Editing a minibinder against a death-on-curing family toxin

The target is a type II toxin-antitoxin system death-on-curing family toxin from a Gemmatimonadota bacterium, possibly one domain of it: MLGVRDADALEAVLVRARQKWHYDADADLAGLAAAYGFGLATAHPFNDGNKRIALLTMAVFLGLNGKALDATEPELVQVITALAAGSLKEPQLAAWVRDHMVRLSL

The starting design is a 71-residue minibinder: SFEKMEKLVIAAIKKGYKIIKNGGDDEDVNEVLDKKLDNPDDDGDDDEFLEKLRKIFEKILKEVLKVAEEL

Here is the predicted structure of the unmutated complex.
Amino acid sequence: MLGVRDADALEAVLVRARQKWHYDADADLAGLAAAYGFGLATAHPFNDGNKRIALLTMAVFLGLNGKALDATEPELVQVITALAAGSLKEPQLAAWVRDHMVRLSL
Amino acid sequence: SFEKMEKLVIAAIKKGYKIIKNGGDDEDVNEVLDKKLDNPDDDGDDDEFLEKLRKIFEKILKEVLKVAEEL
């Protein structure tokens, strides 16, 4: 299996994002990315790498929708560290993503 | 459609975890990212961190886009 520490926690992250897609009329790309990132970083569904997976998942989700995160290394490390420590909540993460989201240029 | 996007996000999570677990050609990239995220005050090369992160991001995005072609 994927080295999942808590399969129910991973499923809960996915279900919550699904509910946001279906039922939150105000959800935008930043809000959905934050749902994935916050859930992965705080529910700790994997034995290791939850911070990296949270960051990468947000970036890839935005990329699939034509957006990218435009942030410096200290900003990226700070936001993910704050998420994992519990000091940054999901609405604050959504606002951070919204402030750093740009069109993906390949 | 939401169902397609959810499948792609799940694929992204799986591929990201695979890169983290396996290392291999990506071991140096994983080590740089892990060291920085676990030790945020560590004096590392900021350009190296961003370059490694972009490299992994592009690899995962490319692989997930292949999955999208099959859906």

The site is mostly helical. The binder's first helix lies along a largely nonpolar stretch that includes target L14, Y36, L40, F46, I53 and F61. Its second helix meets the charged target residues K51, R52 and E73, and its third covers target L55, L56, V60 and L64. Every structure and binding verdict here comes from computation, with no experiment behind it. A script picks the edits, and each mutant is built on the running best, initially the starting design.

The first mutant carries F49→M, in helix 3, where the phenylalanine rests against target E73 and V77. Predicted binding after this edit is far worse than that of the running best. The model cannot place the mutant reliably, so there are no new contacts to inspect. Methionine is still hydrophobic, but its flexible chain may be a poor substitute for a broad, rigid ring.

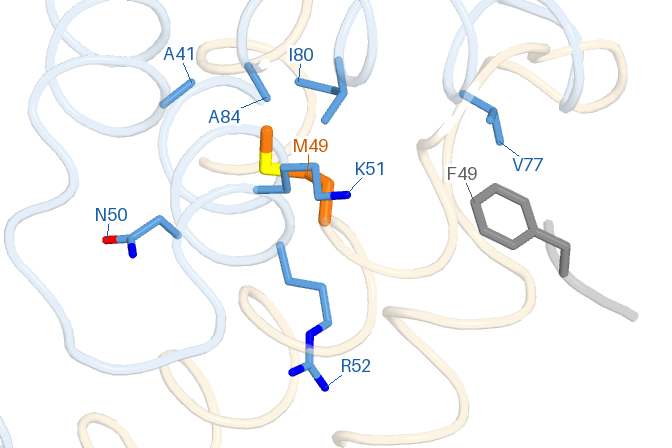
F49→M overlaid on the earlier pose near target K51, R52, V77 and I80, with the old side chain gray, the new one orange and target residues blue. In every panel, a dashed line is a polar contact in that particular model; the discussion ignores those that don't recur across predictions.

Next, the binder is changed by M5→Y and N30→D. M5, in helix 1, nestles among target W21, F61 and L64, while N30, in helix 2, only grazes target R52. What follows for modelled binding is severe impairment, and no dependable pose emerges. Tyrosine could crowd a space that methionine bends to fit, though the aspartate may share the blame.

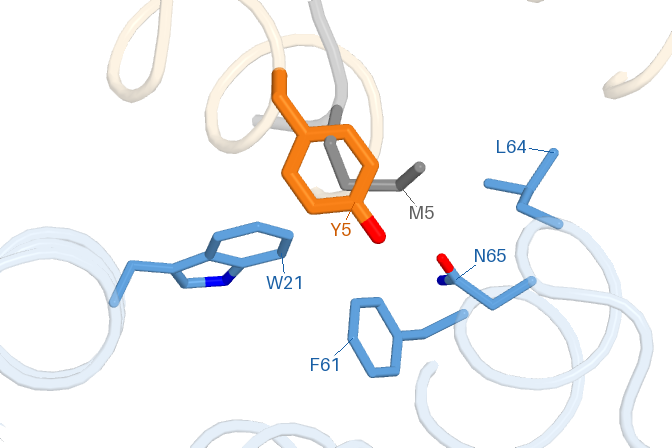
M5→Y overlaid on the earlier pose, with target W21, F61, L64 and N65.

E6→P and L8→E both fall in helix 1, where E6 forms a salt bridge with target R18 and L8 leans on target L64. If these edits are applied, binding is expected to go down sharply. The mutant finds no convincing position on the target. Either edit is a plausible cause: proline removes the charge pair and strains a helix, and glutamate puts a charge against a greasy surface.

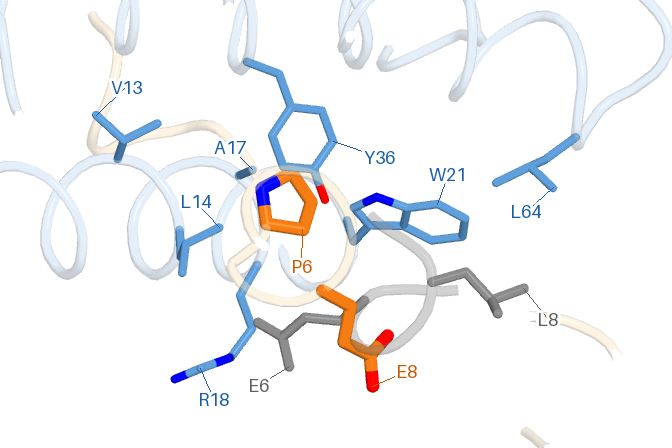
E6→P and L8→E overlaid on the earlier pose, with target residues including R18, W21 and L64.

L37→H alters a helix 2 leucine that contacts target R52 and V77 and hydrogen bonds through its backbone to target K51. Benchmarked against the running best, the mutant ranks lower for predicted binding. The histidine makes no lasting contact, and the pose shifts. Binder V9 picks up target F61, but binder F2, I13 and I20 lose target H22, L40 and I53, respectively. A polar ring seems unable to hold this spot as leucine does, with effects that reach helix 1.

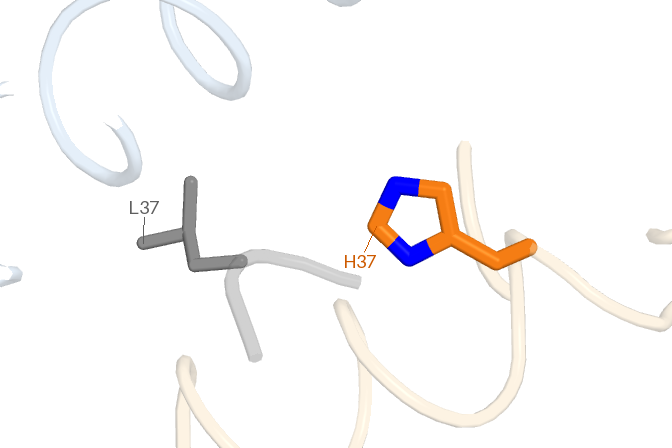
L37→H, with the old binder overlaid on the new pose and no target residue near enough to draw.

D38→Q replaces the neighboring aspartate, which forms a salt bridge with target K51. Scored against the running best, the mutant's predicted binding is judged much worse. Its placement is too uncertain to read contacts from. Glutamine is both neutral and one carbon longer, and this mutant alone cannot tell us which difference matters.

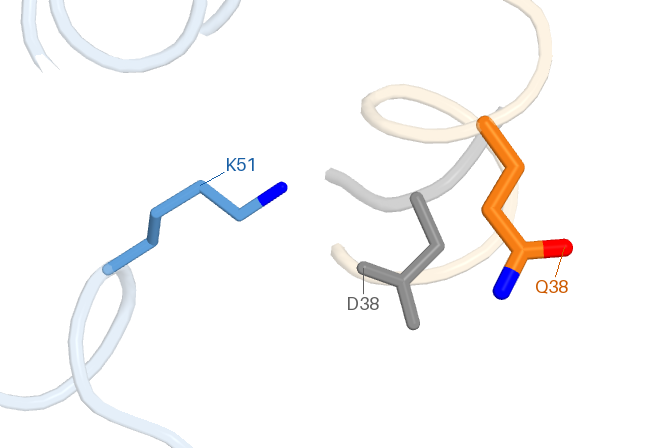
D38→Q beside target K51.

The next mutant combines F2→Y, L8→I and V64→D. F2, in the opening loop, sits against target R18, W21 and H22, while binder L8 and V64 both touch target L64. Together, the edits push predicted binding steeply downward, leaving no trustworthy pose. An aspartate facing a leucine is the most obvious chemical mismatch, but the two milder swaps cannot be cleared.

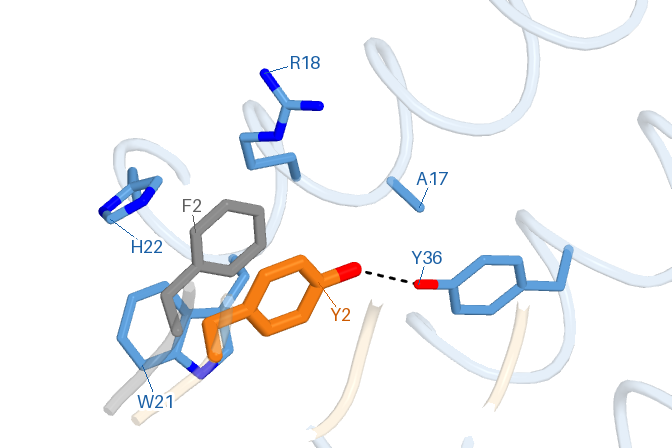
F2→Y with target A17, R18, W21, H22 and Y36.

E6→D and I60→V each shorten a side chain by one carbon. E6 pairs with target R18, and binder I60, in helix 3, lies on target L56 and V60. Modelled binding after these edits is much worse than that of the running best, and the model settles on no clear arrangement. Both swaps preserve chemical character, so lost reach at one or both positions is a reasonable guess.

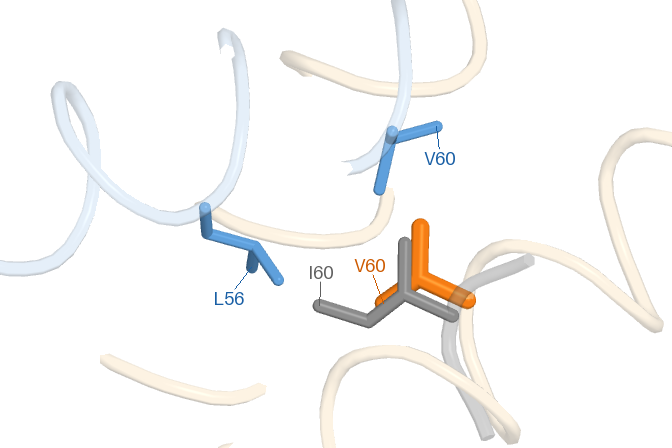
I60→V with target L56 and V60.

The binder is now changed by L53→V, at a helix 3 position that contacts target L55 and L56. What follows is a large predicted impairment, with no reliable docking. Valine is shorter than leucine and less comfortable in a helix, so it may leave a gap, unsettle the helix, or both.

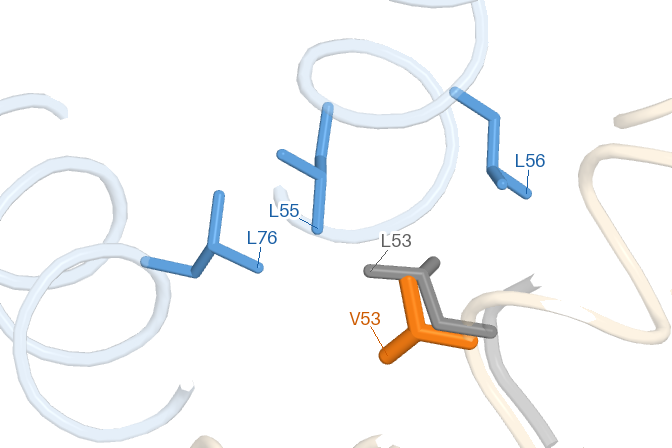
L53→V with target L55, L56 and L76.

F2→Q, E6→W and L37→Y come together. The old residues supply the ring against target R18, W21 and H22, the salt bridge to target R18, and the leucine against target R52 and V77. If all three are applied, computed binding falls a long way. The model offers no credible complex. With an aromatic contact, a charge pair and an aliphatic contact all altered at once, the loss cannot be pinned on any one.

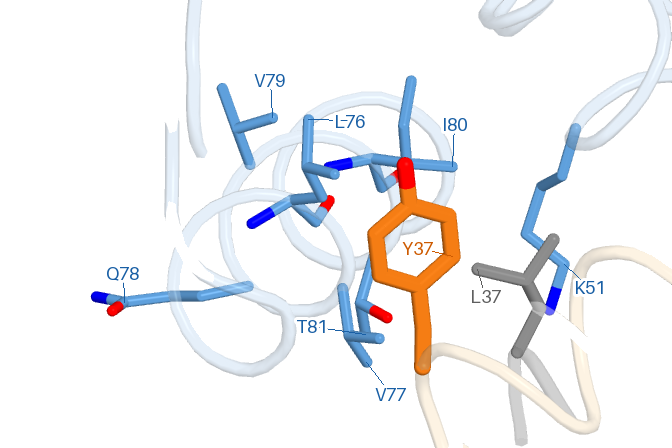
L37→Y overlaid on the earlier pose, with target residues including K51, V77, I80 and T81.

Another mutant brings I13→V, Y17→W and N30→Q. In helix 1, I13 touches target L40, F46 and T57, and Y17 lies against target L2, G3, F46 and I53 while hydrogen bonding to the L2 backbone. N30 brushes target R52. Against the running best, this mutant ranks far lower for predicted binding, and its pose is unresolved. Valine may underfill one space while tryptophan overfills the next and gives up the hydroxyl, though no edit is tested alone.

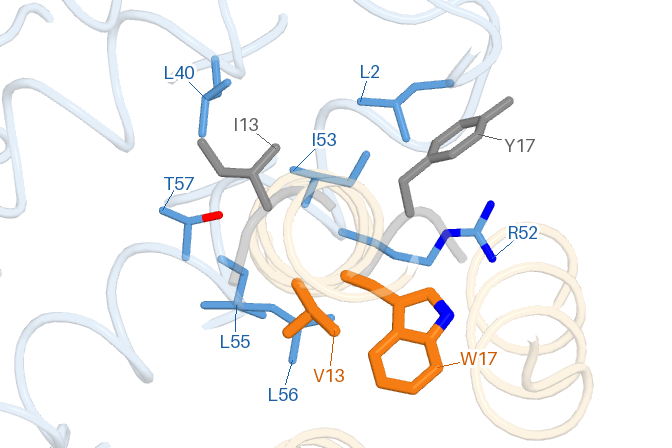
Y17→W and I13→V overlaid on the earlier pose, with target residues including L2, L40, I53 and T57.

G16→A and D38→N follow. G16, in helix 1, has no regular contact with the target, and D38 holds the salt bridge to target K51. Scored against the running best, the mutant's predicted binding is judged better, so both edits are carried forward. The new alanine touches target L56, and the asparagine hydrogen bonds to target K51. Alanine probably fills a small gap and steadies the helix. Asparagine keeps aspartate's length, which suggests that the earlier glutamine suffered from its size more than its neutrality. Which edit provides the gain is unknown.

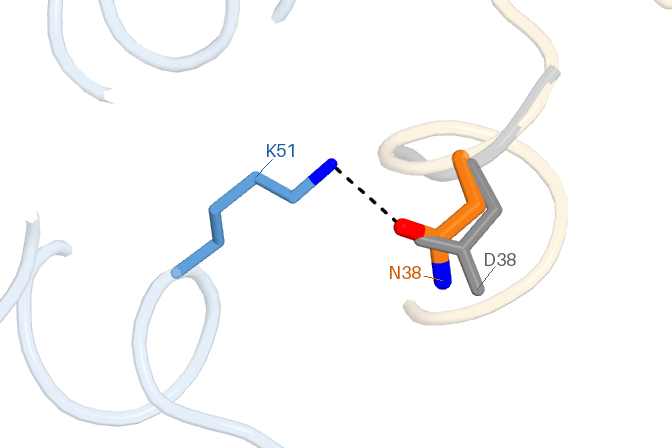
D38→N beside target K51.

On this new running best, A12→L and L37→F both add bulk. A12, in helix 1, faces target V60, and L37 now contacts target K51, R52, V77 and I80. Basically, the pair pushes expected binding far downward, and the mutant has no well-defined pose. One or both larger side chains may simply lack room. Phenylalanine is nonpolar, so if position 37 is responsible, shape matters there as well as greasiness.

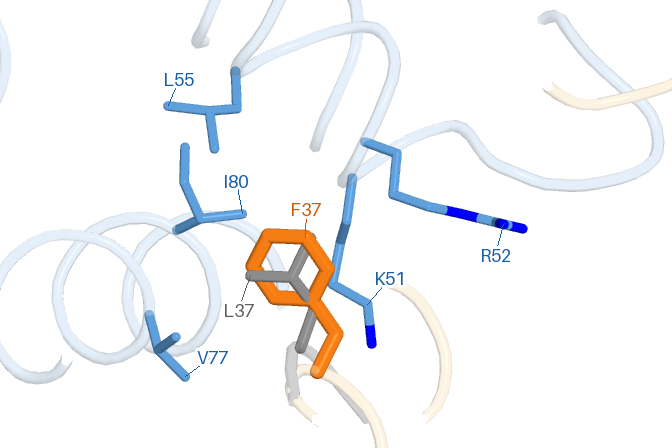
L37→F with target K51, R52, L55, V77 and I80.

L8→G, L37→N and L50→A replace three leucines. L8 touches target L64, L37 sits among target K51, R52, V77 and I80, and L50, in helix 3, meets target E73. Predicted binding after these edits is far worse than that of the running best. The glycine only skims target V60 and L64, and the other two new residues keep no stable contact. The pose moves: binder V9, L53 and I56 gain target F61, L64 and G63, respectively, but binder I13 leaves target L40, and binder N30 and L33 let go of target R52. Removing so much nonpolar surface probably lets the binder slide.

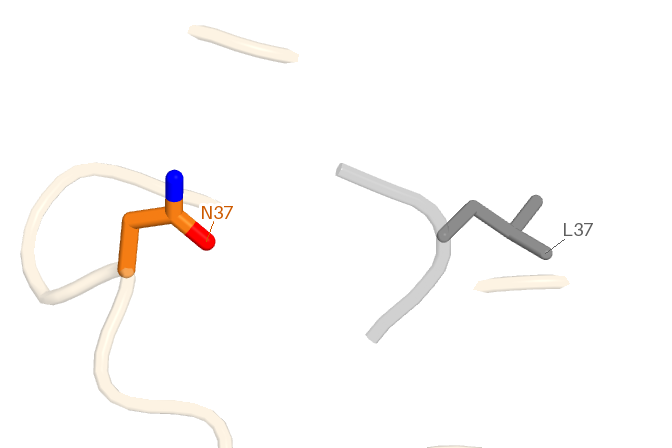
L37→N, with the old binder overlaid on the new pose and no target residue within drawing range.

The binder is next changed by N30→V, K35→R and I56→L. In the running best, N30 hydrogen bonds to target R52, K35 in helix 2 has no consistent target contact, and binder I56 in helix 3 touches target L56. What follows for predicted binding is enhancement, and all three edits stay. The valine only grazes target R52, the arginine remains out of contact, and the leucine still meets target L56. Binder L33 gains target L55, while binder D46 stops packing against target E73 and binder F49 loses target L76 and V77. These contacts do not clearly explain the gain. Leucine's greater liking for helices may help, and the hydrogen bond from position 30 appears dispensable.

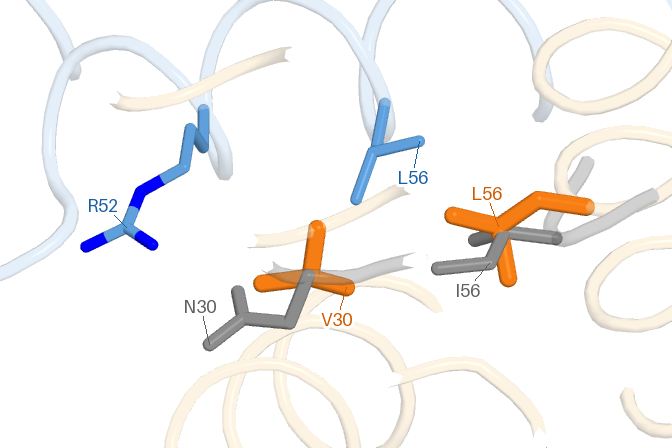
I56→L and N30→V with target L56 and R52.

Y17→L, D34→N and K36→F are tried together. Y17 rests on target G3, F46 and I53. In helix 2, D34 forms a salt bridge with target R52, and K36 forms one with target E73 while also touching target V77. If these edits are applied, modelled binding drops steeply, and the binder cannot be positioned with any certainty. Losing two charge pairs and a large ring is a likely explanation, though their shares cannot be separated.

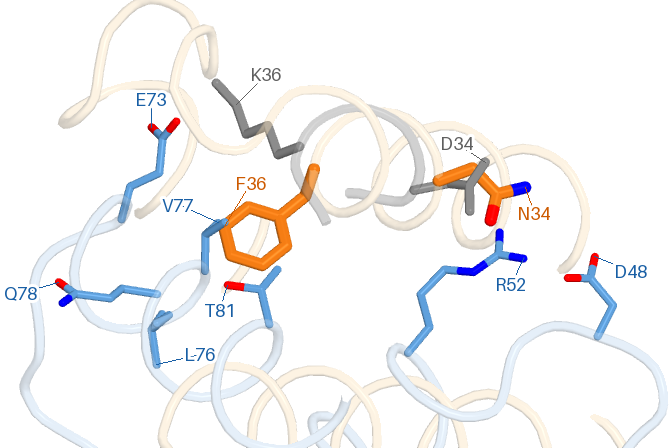
K36→F and D34→N overlaid on the earlier pose, with target residues including R52, E73 and V77.

N38→E and L61→Y change the asparagine that hydrogen bonds to target K51 and a helix 3 leucine lying on target G63 and L64. Benchmarked against the running best, the mutant ranks much lower for predicted binding. The glutamate fails to engage target K51 despite its opposite charge. The tyrosine keeps leucine's contacts, hydrogen bonds to the target G63 backbone and reaches target L104 and L106. Elsewhere, binder D46 regains target E73, binder L53 replaces L33 on target L55, and binder L65 loses target L64. Glutamate is as long as glutamine, so the result fits a preference for short side chains at 38, but the tyrosine could also be costly despite its extra contacts.

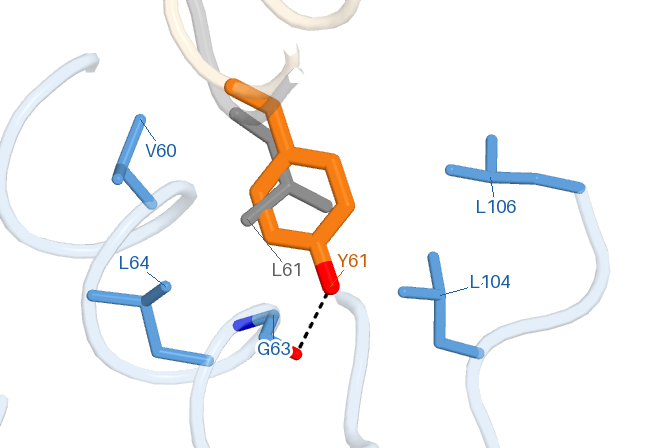
L61→Y with target V60, G63, L64, L104 and L106.

G23→P edits the loop between helices 1 and 2, where the glycine has no persistent contact with the target. Scored against the running best, the mutant's predicted binding is judged better, and the edit is kept. The proline stays clear of the target too, so contacts at this position offer no explanation. It may stiffen the turn and help hold the two helices in their binding arrangement.

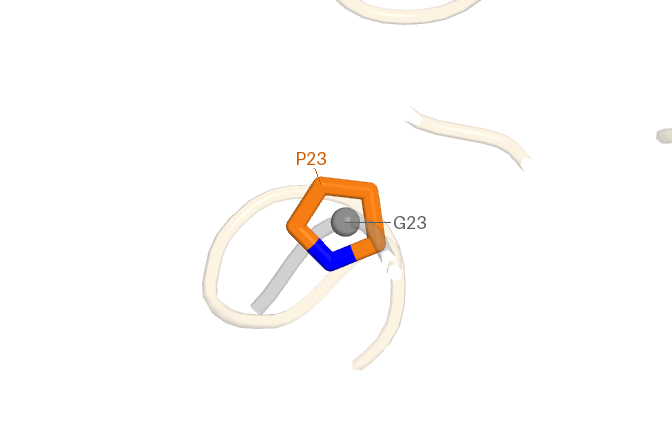
G23→P, with no target residue close enough to show.

That mutant is the overall best, carrying G16→A, G23→P, N30→V, K35→R, D38→N and I56→L. Its predicted binding is far better than the starting design's, and its interface is modelled with confidence.

The final sequence is: SFEKMEKLVIAAIKKAYKIIKNPGDDEDVVEVLDRKLNNPDDDGDDDEFLEKLRKLFEKILKEVLKVAEEL

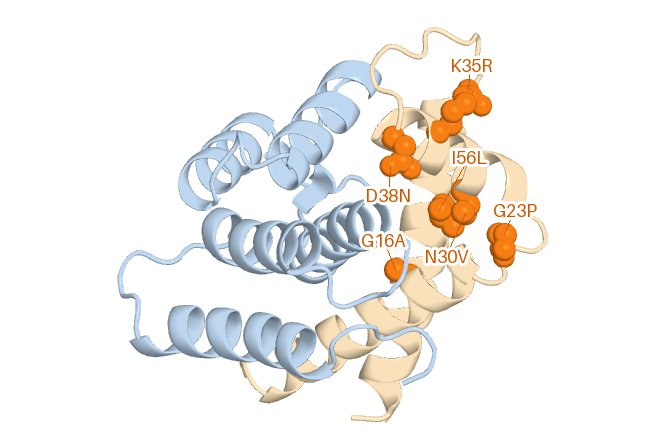
The whole final complex, with the target pale blue, the binder pale orange and the side chains that differ from the start as orange spheres.

The predictions favor a binder that covers this target's nonpolar surface with closely fitted side chains. The clearest evidence is for binder F49, L53 and L37, where single edits each lower predicted binding. That argues for an aromatic ring at 49 by target E73, leucine at 53, which starts out on target L55 and L56, and leucine at 37 against target K51, R52, V77 and I80. The best model also has binder F2 against target W21, I13 and Y17 around target F46, and M5, L8, I60, L61, V64 and L65 over the patch at target L56, V60 and L64. Support for those comes only from combined edits or the modelled contacts. Alanines at binder 12 and 16 suit the close approach to target V60 and L56.

On the polar side, the favored design pairs binder E6 with target R18, D34 with target R52 and K36 with target E73, and offers target K51 a short asparagine or aspartate at 38. Away from the target, proline at binder 23 is favored. The predictions advise against longer side chains at 38, rings or polar residues at 37, charges facing target L64, and trimming the hydrophobic contacts, even by swaps that look conservative.